The target is a YcfA family protein from Archaea.

Target sequence: MSKKLPTVSGRQTVKALVKLGFTVRTGKGDHVVLQKDHRVFSVPLHKTLKKGTLRKILKIADVTVEDFNEML

Starting antibody Fv, numbered sequentially along each chain: VH: QVQLVQSGAEVKKPGASVKVSCKASGYTDSYLQINWVRQAPGQGLEWMGWIIILLGVPNYAQKVQGRVTMTADTSTSTAYMDLRSLRSDDTAVYYCARQSGDPLILGLDVWGQGTTVTVSS VL: DIVMTQTPLSLSVTPGQPASISCKSSQSLNLKEGTTYLYWYLQKPGQPPQLLIYKASNRFSGVPDRFSGSGSGTDFTLKISRVEAEDVGIYYCMQNTNNPYTFGQGTKVEIK

Predicted structure:
Amino acid sequence: MSKKLPTVSGRQTVKALVKLGFTVRTGKGDHVVLQKDHRVFSVPLHKTLKKGTLRKILKIADVTVEDFNEML
Amino acid sequence: QVQLVQSGAEVKKPGASVKVSCKASGYTDSYLQINWVRQAPGQGLEWMGWIIILLGVPNYAQKVQGRVTMTADTSTSTAYMDLRSLRSDDTAVYYCARQSGDPLILGLDVWGQGTTVTVSS
Amino acid sequence: DIVMTQTPLSLSVTPGQPASISCKSSQSLNLKEGTTYLYWYLQKPGQPPQLLIYKASNRFSGVPDRFSGSGSGTDFTLKISRVEAEDVGIYYCMQNTNNPYTFGQGTKVEIK
């Protein structure tokens, strides 16, 4: 029920979004590209994602904070 | 050049489990997605799922979800596919295949040699 | 799931003659960015599949120019302009637009 953004790594973010049906299209050293239908975006593989970055990713992904938190 | 080398053939009884390995060598990519595809005798190709070795996170086809576990060992660049509760219709050649990391391609461009799994009483 | 339907399922071809294989998807494989995630594979007897055509129309490295792919949306075609003995095997179309990845049933190409 919480709308609080979690503290997560890029890797944790990718893992959660894959569970939500996103596929990985490409990978570079510090970024991966995810896609589901028309939603395409990159996720930095930093040890800790900035909260602003995570918020932008979830908005593009059309994923609620609640659903994201449940996949962590 | 990237190569995928799989473990040897297996003969199993119904109800047993099998674990197939797929070792990647010769790669320089920072990313490696390994897909598992099986082929029953005289039949077509069936995608079973993939795992991203770096992340250890798999994605499974619905048909096999619940019976399959895909894992990876990043230190050896090896992916594993463990299929449980084997049935005779699981008899197939099991392939691993890399999805190309080239954004212009993104197809299954490198395939392992296949692992024959025979399930019979 | 996106269903991939190939026709014909079998071809018997005289060497030097053309061959054409159709693949139809149950939904459009065109994405907004203009990319079409449609692939063609050849599985020669006793071998794993090998990539022939990526993204509907691009020949993979080392694939002879007698192979060509075309189509968009839901309708795709693989053509072999002059079939050679080494082209014998089973041809599959595949999509990886979304999970699950799905293959056509395969088209067996034989020499008469």

Every structure and outcome here is a computer prediction rather than a laboratory measurement.

## Design 1: light 33 and 37

Q: Are lysine in place of light Glu33 and phenylalanine in place of light Tyr37 likely to harm binding?

A: Yes, the pair is predicted to be harmful. In CDR-L1, Glu33 grazes target Gln35 and Tyr37 rests against target Arg25. The variant has no reliable pose, and neither swap can be blamed alone. The start remains the working design.

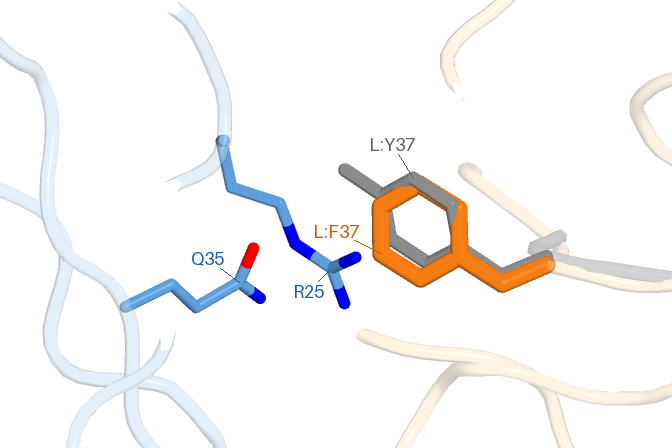
Phenylalanine in place of light Tyr37, overlaid on the earlier pose, with the old side chain gray, the new one orange, and target Arg25 and Gln35 blue. Here and below, any dashes link polar atoms that lie close in one sampled model; the discussion ignores those that don't recur across predictions.

## Design 2: heavy 55, light 96

Q: Which label fits glutamate in place of heavy Leu55 with tryptophan in place of light Asn96: beneficial, detrimental or neutral?

A: Detrimental, by prediction. Leu55 in CDR-H2 lies against target Arg11, while the backbone of Asn96 in CDR-L3 hydrogen-bonds to target Arg25. Lost nonpolar contact or added bulk could be responsible, but the new contacts are uncertain. Both swaps are dropped.

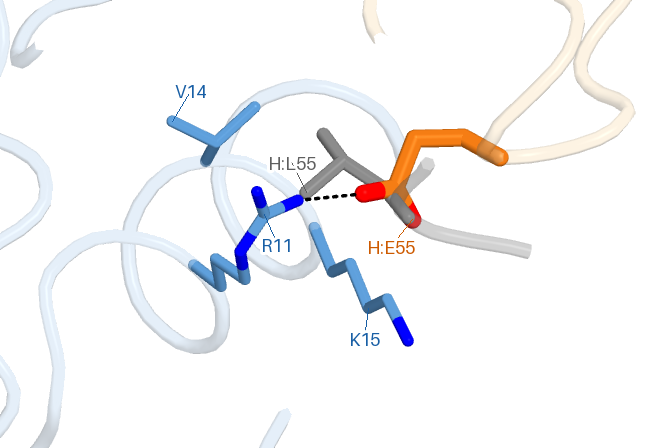
Glutamate in place of heavy Leu55, with target Arg11, Val14 and Lys15.

## Design 3: light 37

Q: Would serine in place of light Tyr37 make binding weaker or stronger than in the working design?

A: Weaker, the prediction says. No dependable pose emerges, but serine is probably too small to replace the ring that lies against target Arg25. Tyrosine stays.

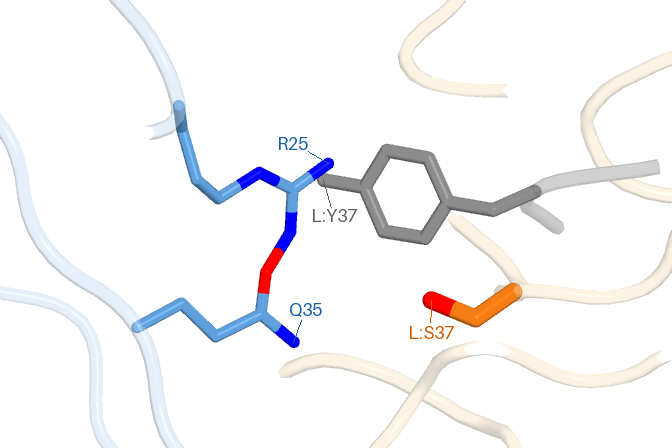
Serine in place of light Tyr37, with target Arg25 and Gln35.

## Design 4: heavy 57 and 106

Q: Do aspartate in place of heavy Val57 and glutamate in place of heavy Leu106 make a better binder?

A: No, a worse one is predicted. Val57 in CDR-H2 touches target Lys15 and Val18, and Leu106 in CDR-H3 meets target Arg25. The variant cannot be placed with confidence. Nearby positive charges may not repay the loss of nonpolar packing, and neither swap is kept.

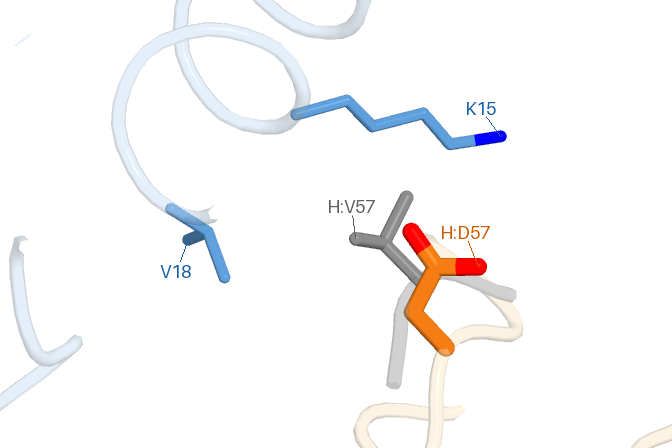
Aspartate in place of heavy Val57, with target Lys15 and Val18.

## Design 5: heavy 55, light 99

Q: Is glutamate in place of heavy Leu55, with phenylalanine in place of light Asn99, affinity-enhancing, affinity-reducing or affinity-neutral?

A: Affinity-reducing, as modelled. Leu55 contacts target Arg11, whereas Asn99 in CDR-L3 has no consistent partner. The new pose is unresolved. Sharing Glu55 with design 2 makes that swap a suspect, though neither design isolates it. The working design stands.

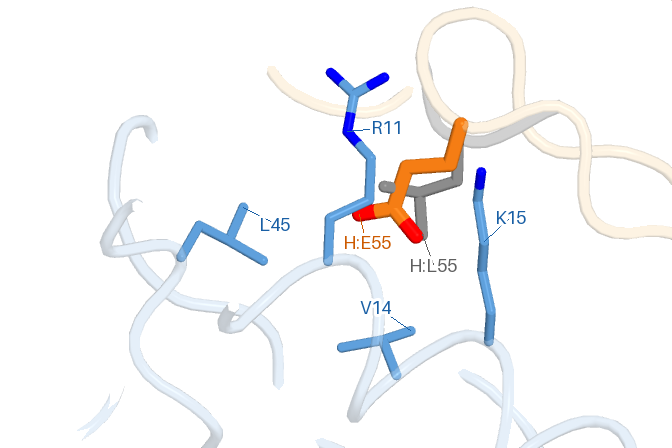
Glutamate in place of heavy Leu55, overlaid on the earlier pose, with target Arg11, Val14, Lys15 and Leu45.

## Design 6: heavy 54 and 99

Q: What is the expected effect of lysine in place of heavy Leu54 with arginine in place of heavy Gln99?

A: They are expected to diminish binding. Leu54 in CDR-H2 only brushes target Arg11, while Gln99 in CDR-H3 hydrogen-bonds to the backbone of target Val24. The longer arginine may disrupt that bond, though no trustworthy pose confirms this. The pair is set aside.

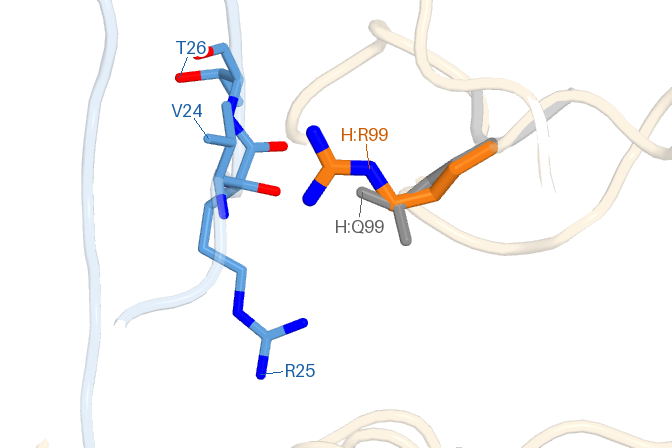
Arginine in place of heavy Gln99, overlaid on the earlier pose, with target Val24, Arg25 and Thr26.

## Design 7: heavy 54

Q: Is lysine in place of heavy Leu54, alone, likely to harm binding?

A: No, it is predicted to help. Leucine's faint contact with target Arg11 goes, and lysine finds no stable partner, so the benefit may be indirect. Heavy Gln33 and Gln99 gain hydrogen bonds to the target backbone at Val24 and Arg25 respectively, and heavy Leu55 reaches target Leu45, although heavy Pro103 loses its packing against target Thr26. This becomes the working design, and it points to Arg99 as the problem in design 6.

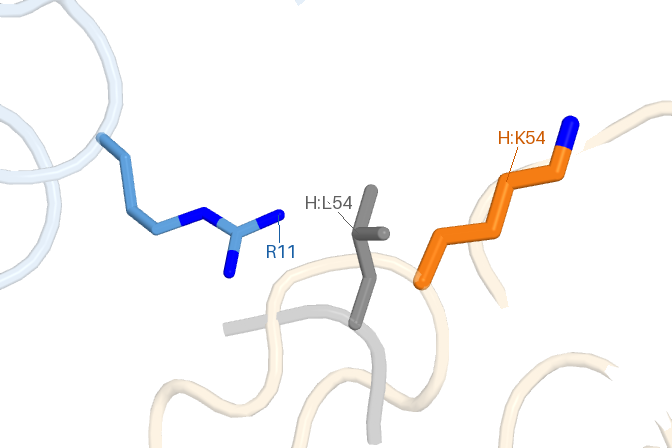
Lysine in place of heavy Leu54, with target Arg11.

## Design 8: heavy 31 and 33

Q: Is threonine in place of heavy Tyr31, with methionine in place of heavy Gln33, beneficial, detrimental or neutral?

A: About neutral, by prediction. In CDR-H1, Tyr31 covers target Gly27, Lys28, Gly29, Val32 and Leu45 and hydrogen-bonds to the Gly29 backbone; threonine only bonds to the Gly27 backbone. Met33 trades glutamine's bond to target Val24 for packing, and heavy Lys54 picks up a bond to the target's Gly29 backbone. Gains and losses may cancel, and neither swap is kept.

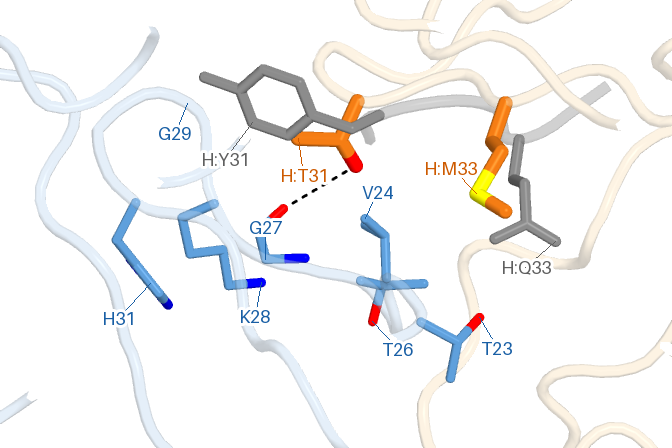
Threonine in place of heavy Tyr31 and methionine in place of heavy Gln33, with target residues including Val24, Gly27 and Gly29.

## Design 9: heavy 33, light 37

Q: Would isoleucine in place of heavy Gln33 and phenylalanine in place of light Tyr37 make binding weaker or stronger?

A: Stronger, as computed. Ile33 replaces a hydrogen bond with packing against target Val24, plausibly a good nonpolar match. Phe37 loses the hydroxyl's bond to target Gln35 but still rests on it and Arg25.

Elsewhere, heavy Lys54 bonds to the target's Gly29 backbone, heavy Leu55 meets target Val14, and light Asn99 bonds to target Thr23, while heavy Gln99 loses its bond to target Arg25. Both swaps carry forward, and their effects cannot be separated.

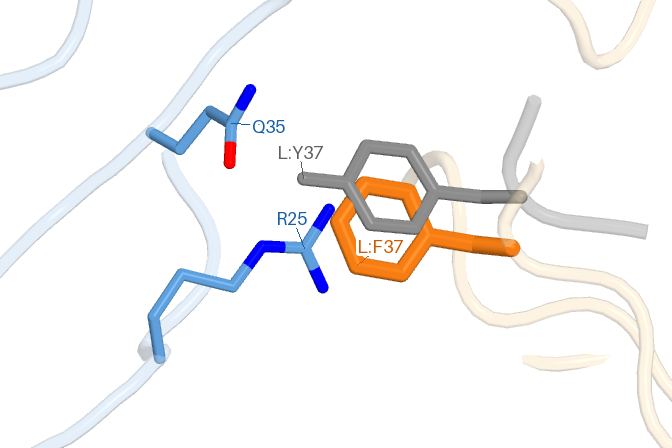
Phenylalanine in place of light Tyr37, with target Arg25 and Gln35.

## Design 10: heavy 31, light 35

Q: Do glutamate in place of heavy Tyr31 and glutamate in place of light Thr35 make a better binder?

A: Yes, they are predicted to. Glu31 keeps the packing and backbone-to-backbone bond with target Gly27 but sheds tyrosine's other contacts. Light 35, in CDR-L1, has no lasting contact before or after, while light Leu31 gains one with target Gln35. These contacts do not clearly explain the gain; added negative charge may suit this lysine- and arginine-rich target. Both swaps join the working design.

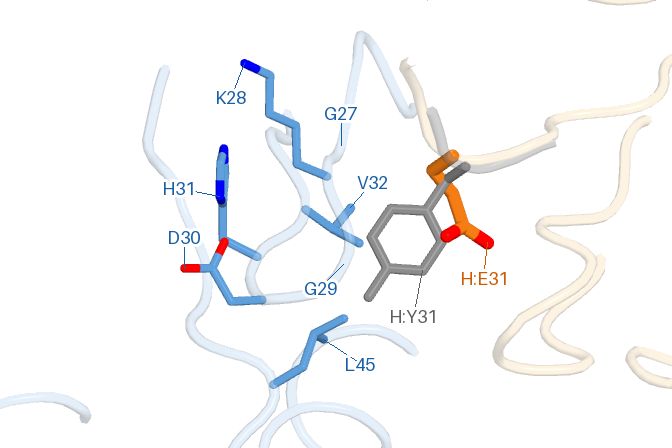
Glutamate in place of heavy Tyr31, with target Gly27 through Val32 and Leu45.

## Design 11: heavy 52

Q: Is leucine in place of heavy Ile52 affinity-enhancing, affinity-reducing or affinity-neutral?

A: Affinity-reducing, in the prediction. Isoleucine in CDR-H2 sits against target Val24, whereas leucine meets target Val32 instead. The two are the same size, so the branching pattern probably matters. Isoleucine stays.

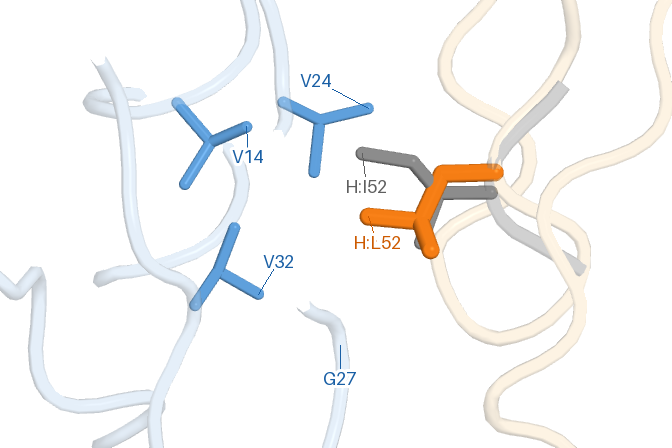
Leucine in place of heavy Ile52, with target Val14, Val24, Gly27 and Val32.

## Design 12: light 37

Q: Briefly, what is the expected effect of glutamate in place of light Phe37?

A: It is expected to diminish binding greatly. The ring against target Arg25 is gone, and no convincing pose remains. Together with serine in design 3, this suggests that the site needs a broad aromatic surface more than an opposite charge. Phenylalanine stays.

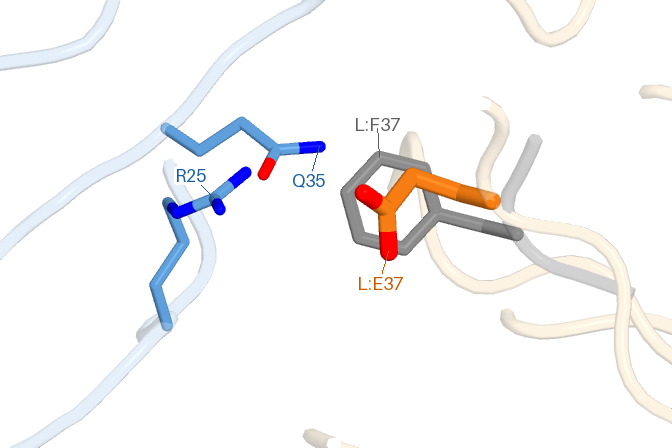
Glutamate in place of light Phe37, with target Arg25 and Gln35.

## Design 13: heavy 55

Q: Is lysine in place of heavy Leu55 likely to harm binding?

A: Yes, severe harm is predicted. Leucine nestles among target Arg11, Val14 and Leu45, and its backbone bonds to Arg11. The variant's placement is uncertain, but charge probably suits this largely nonpolar patch poorly, consistent with glutamate in designs 2 and 5. Leucine stays.

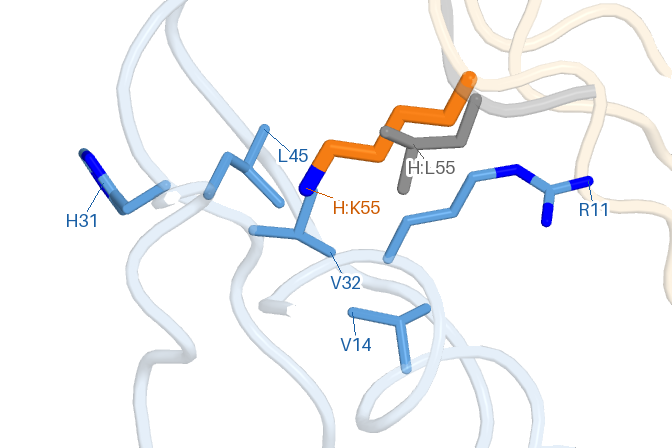
Lysine in place of heavy Leu55, overlaid on the earlier pose, with target residues including Arg11, Val14 and Leu45.

## Design 14: heavy 33 and 106

Q: Which label fits phenylalanine in place of heavy Ile33 with aspartate in place of heavy Leu106: beneficial, detrimental or neutral?

A: Strongly detrimental, as modelled. Phe33 retains contact with target Val24, but Asp106 hardly reaches target Arg25, where leucine packs. Heavy Glu31 loses target Gly27 and heavy Trp50 loses target Thr23, although the backbone of light Thr97 gains a bond to target Gln35. Either the bulkier ring or the short acid could shift the interface. Neither is kept.

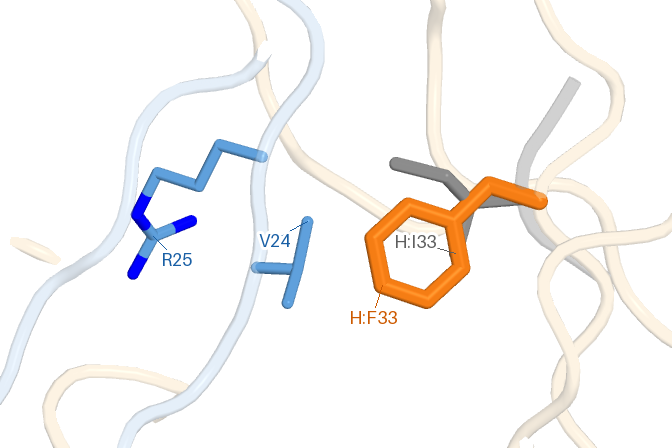
Phenylalanine in place of heavy Ile33, with target Val24 and Arg25.

## Design 15: heavy 103 and 106

Q: Do histidine in place of heavy Pro103 and arginine in place of heavy Leu106 make a better binder?

A: No, a far worse one is predicted. In CDR-H3, Pro103 skims target Thr26, and histidine skims target Arg25 instead. Arg106 bonds to target Gln35 but gives up leucine's packing against Arg25. Backbone bonds from heavy Glu31 to target Gly27 and from light Thr97 to target Arg25 also disappear. Losing Leu106 is a plausible cause, as in designs 4 and 14, but it is never swapped alone. Both swaps are dropped.

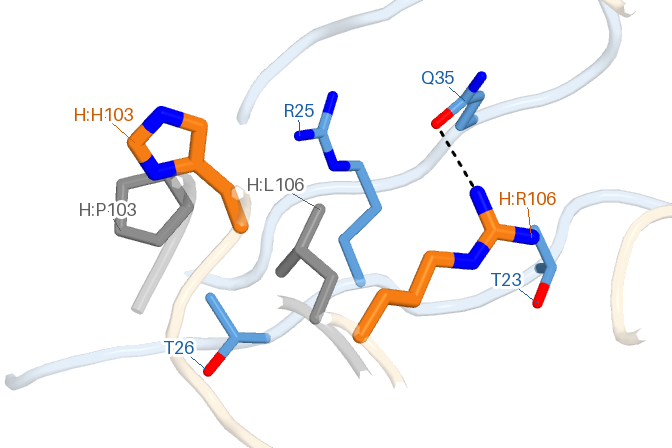
Arginine in place of heavy Leu106 and histidine in place of heavy Pro103, with target Thr23, Arg25, Thr26 and Gln35.

## What the predictions favor

Design 10 is the best overall and is predicted to bind far better than the start. It carries heavy Glu31, Ile33 and Lys54 with light Glu35 and Phe37.

Its sequence: VH: QVQLVQSGAEVKKPGASVKVSCKASGYTDSELIINWVRQAPGQGLEWMGWIIIKLGVPNYAQKVQGRVTMTADTSTSTAYMDLRSLRSDDTAVYYCARQSGDPLILGLDVWGQGTTVTVSS VL: DIVMTQTPLSLSVTPGQPASISCKSSQSLNLKEGETFLYWYLQKPGQPPQLLIYKASNRFSGVPDRFSGSGSGTDFTLKISRVEAEDVGIYYCMQNTNNPYTFGQGTKVEIK

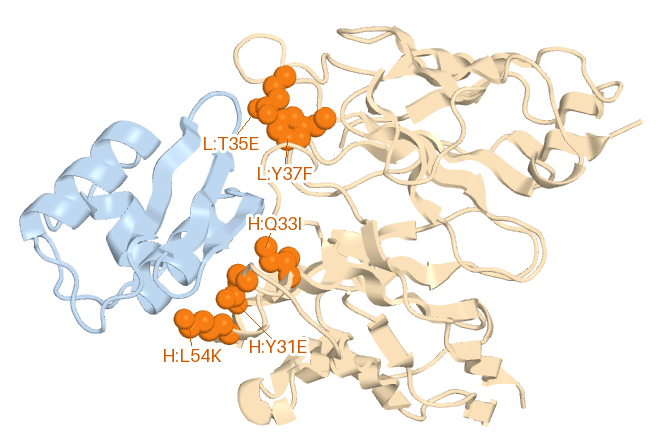
The whole final complex, with the target pale blue, the binder pale orange, and side chains that differ from the start as orange spheres.

The confidently modelled interface centers on the target strand from Thr23 to Gly27. The predictions favor nonpolar side chains against target Val24, supplied by heavy Ile33, Trp50 and Ile52. Around target Arg25, they favor an aromatic ring at light 37 and apparently leucine at heavy 106. Along the target helix from Arg11 to Val18, they favor the aliphatic heavy Leu55 and Val57.

Hydrogen bonds surround this packing. Heavy Glu31 and Gln99 bond to the target strand's backbone, the backbones of light Asn96 and Thr97 to target Arg25, light Asn98 to target Asp37, and light Asn99 and Tyr101 to target Thr23.

The predictions accept charge at heavy 31 and 54 and light 35. They disfavor leucine at heavy 52, arginine at heavy 99, losing the ring at light 37, and designs that put charge at heavy 55, 57 or 106, even where an opposite charge lies nearby on the target.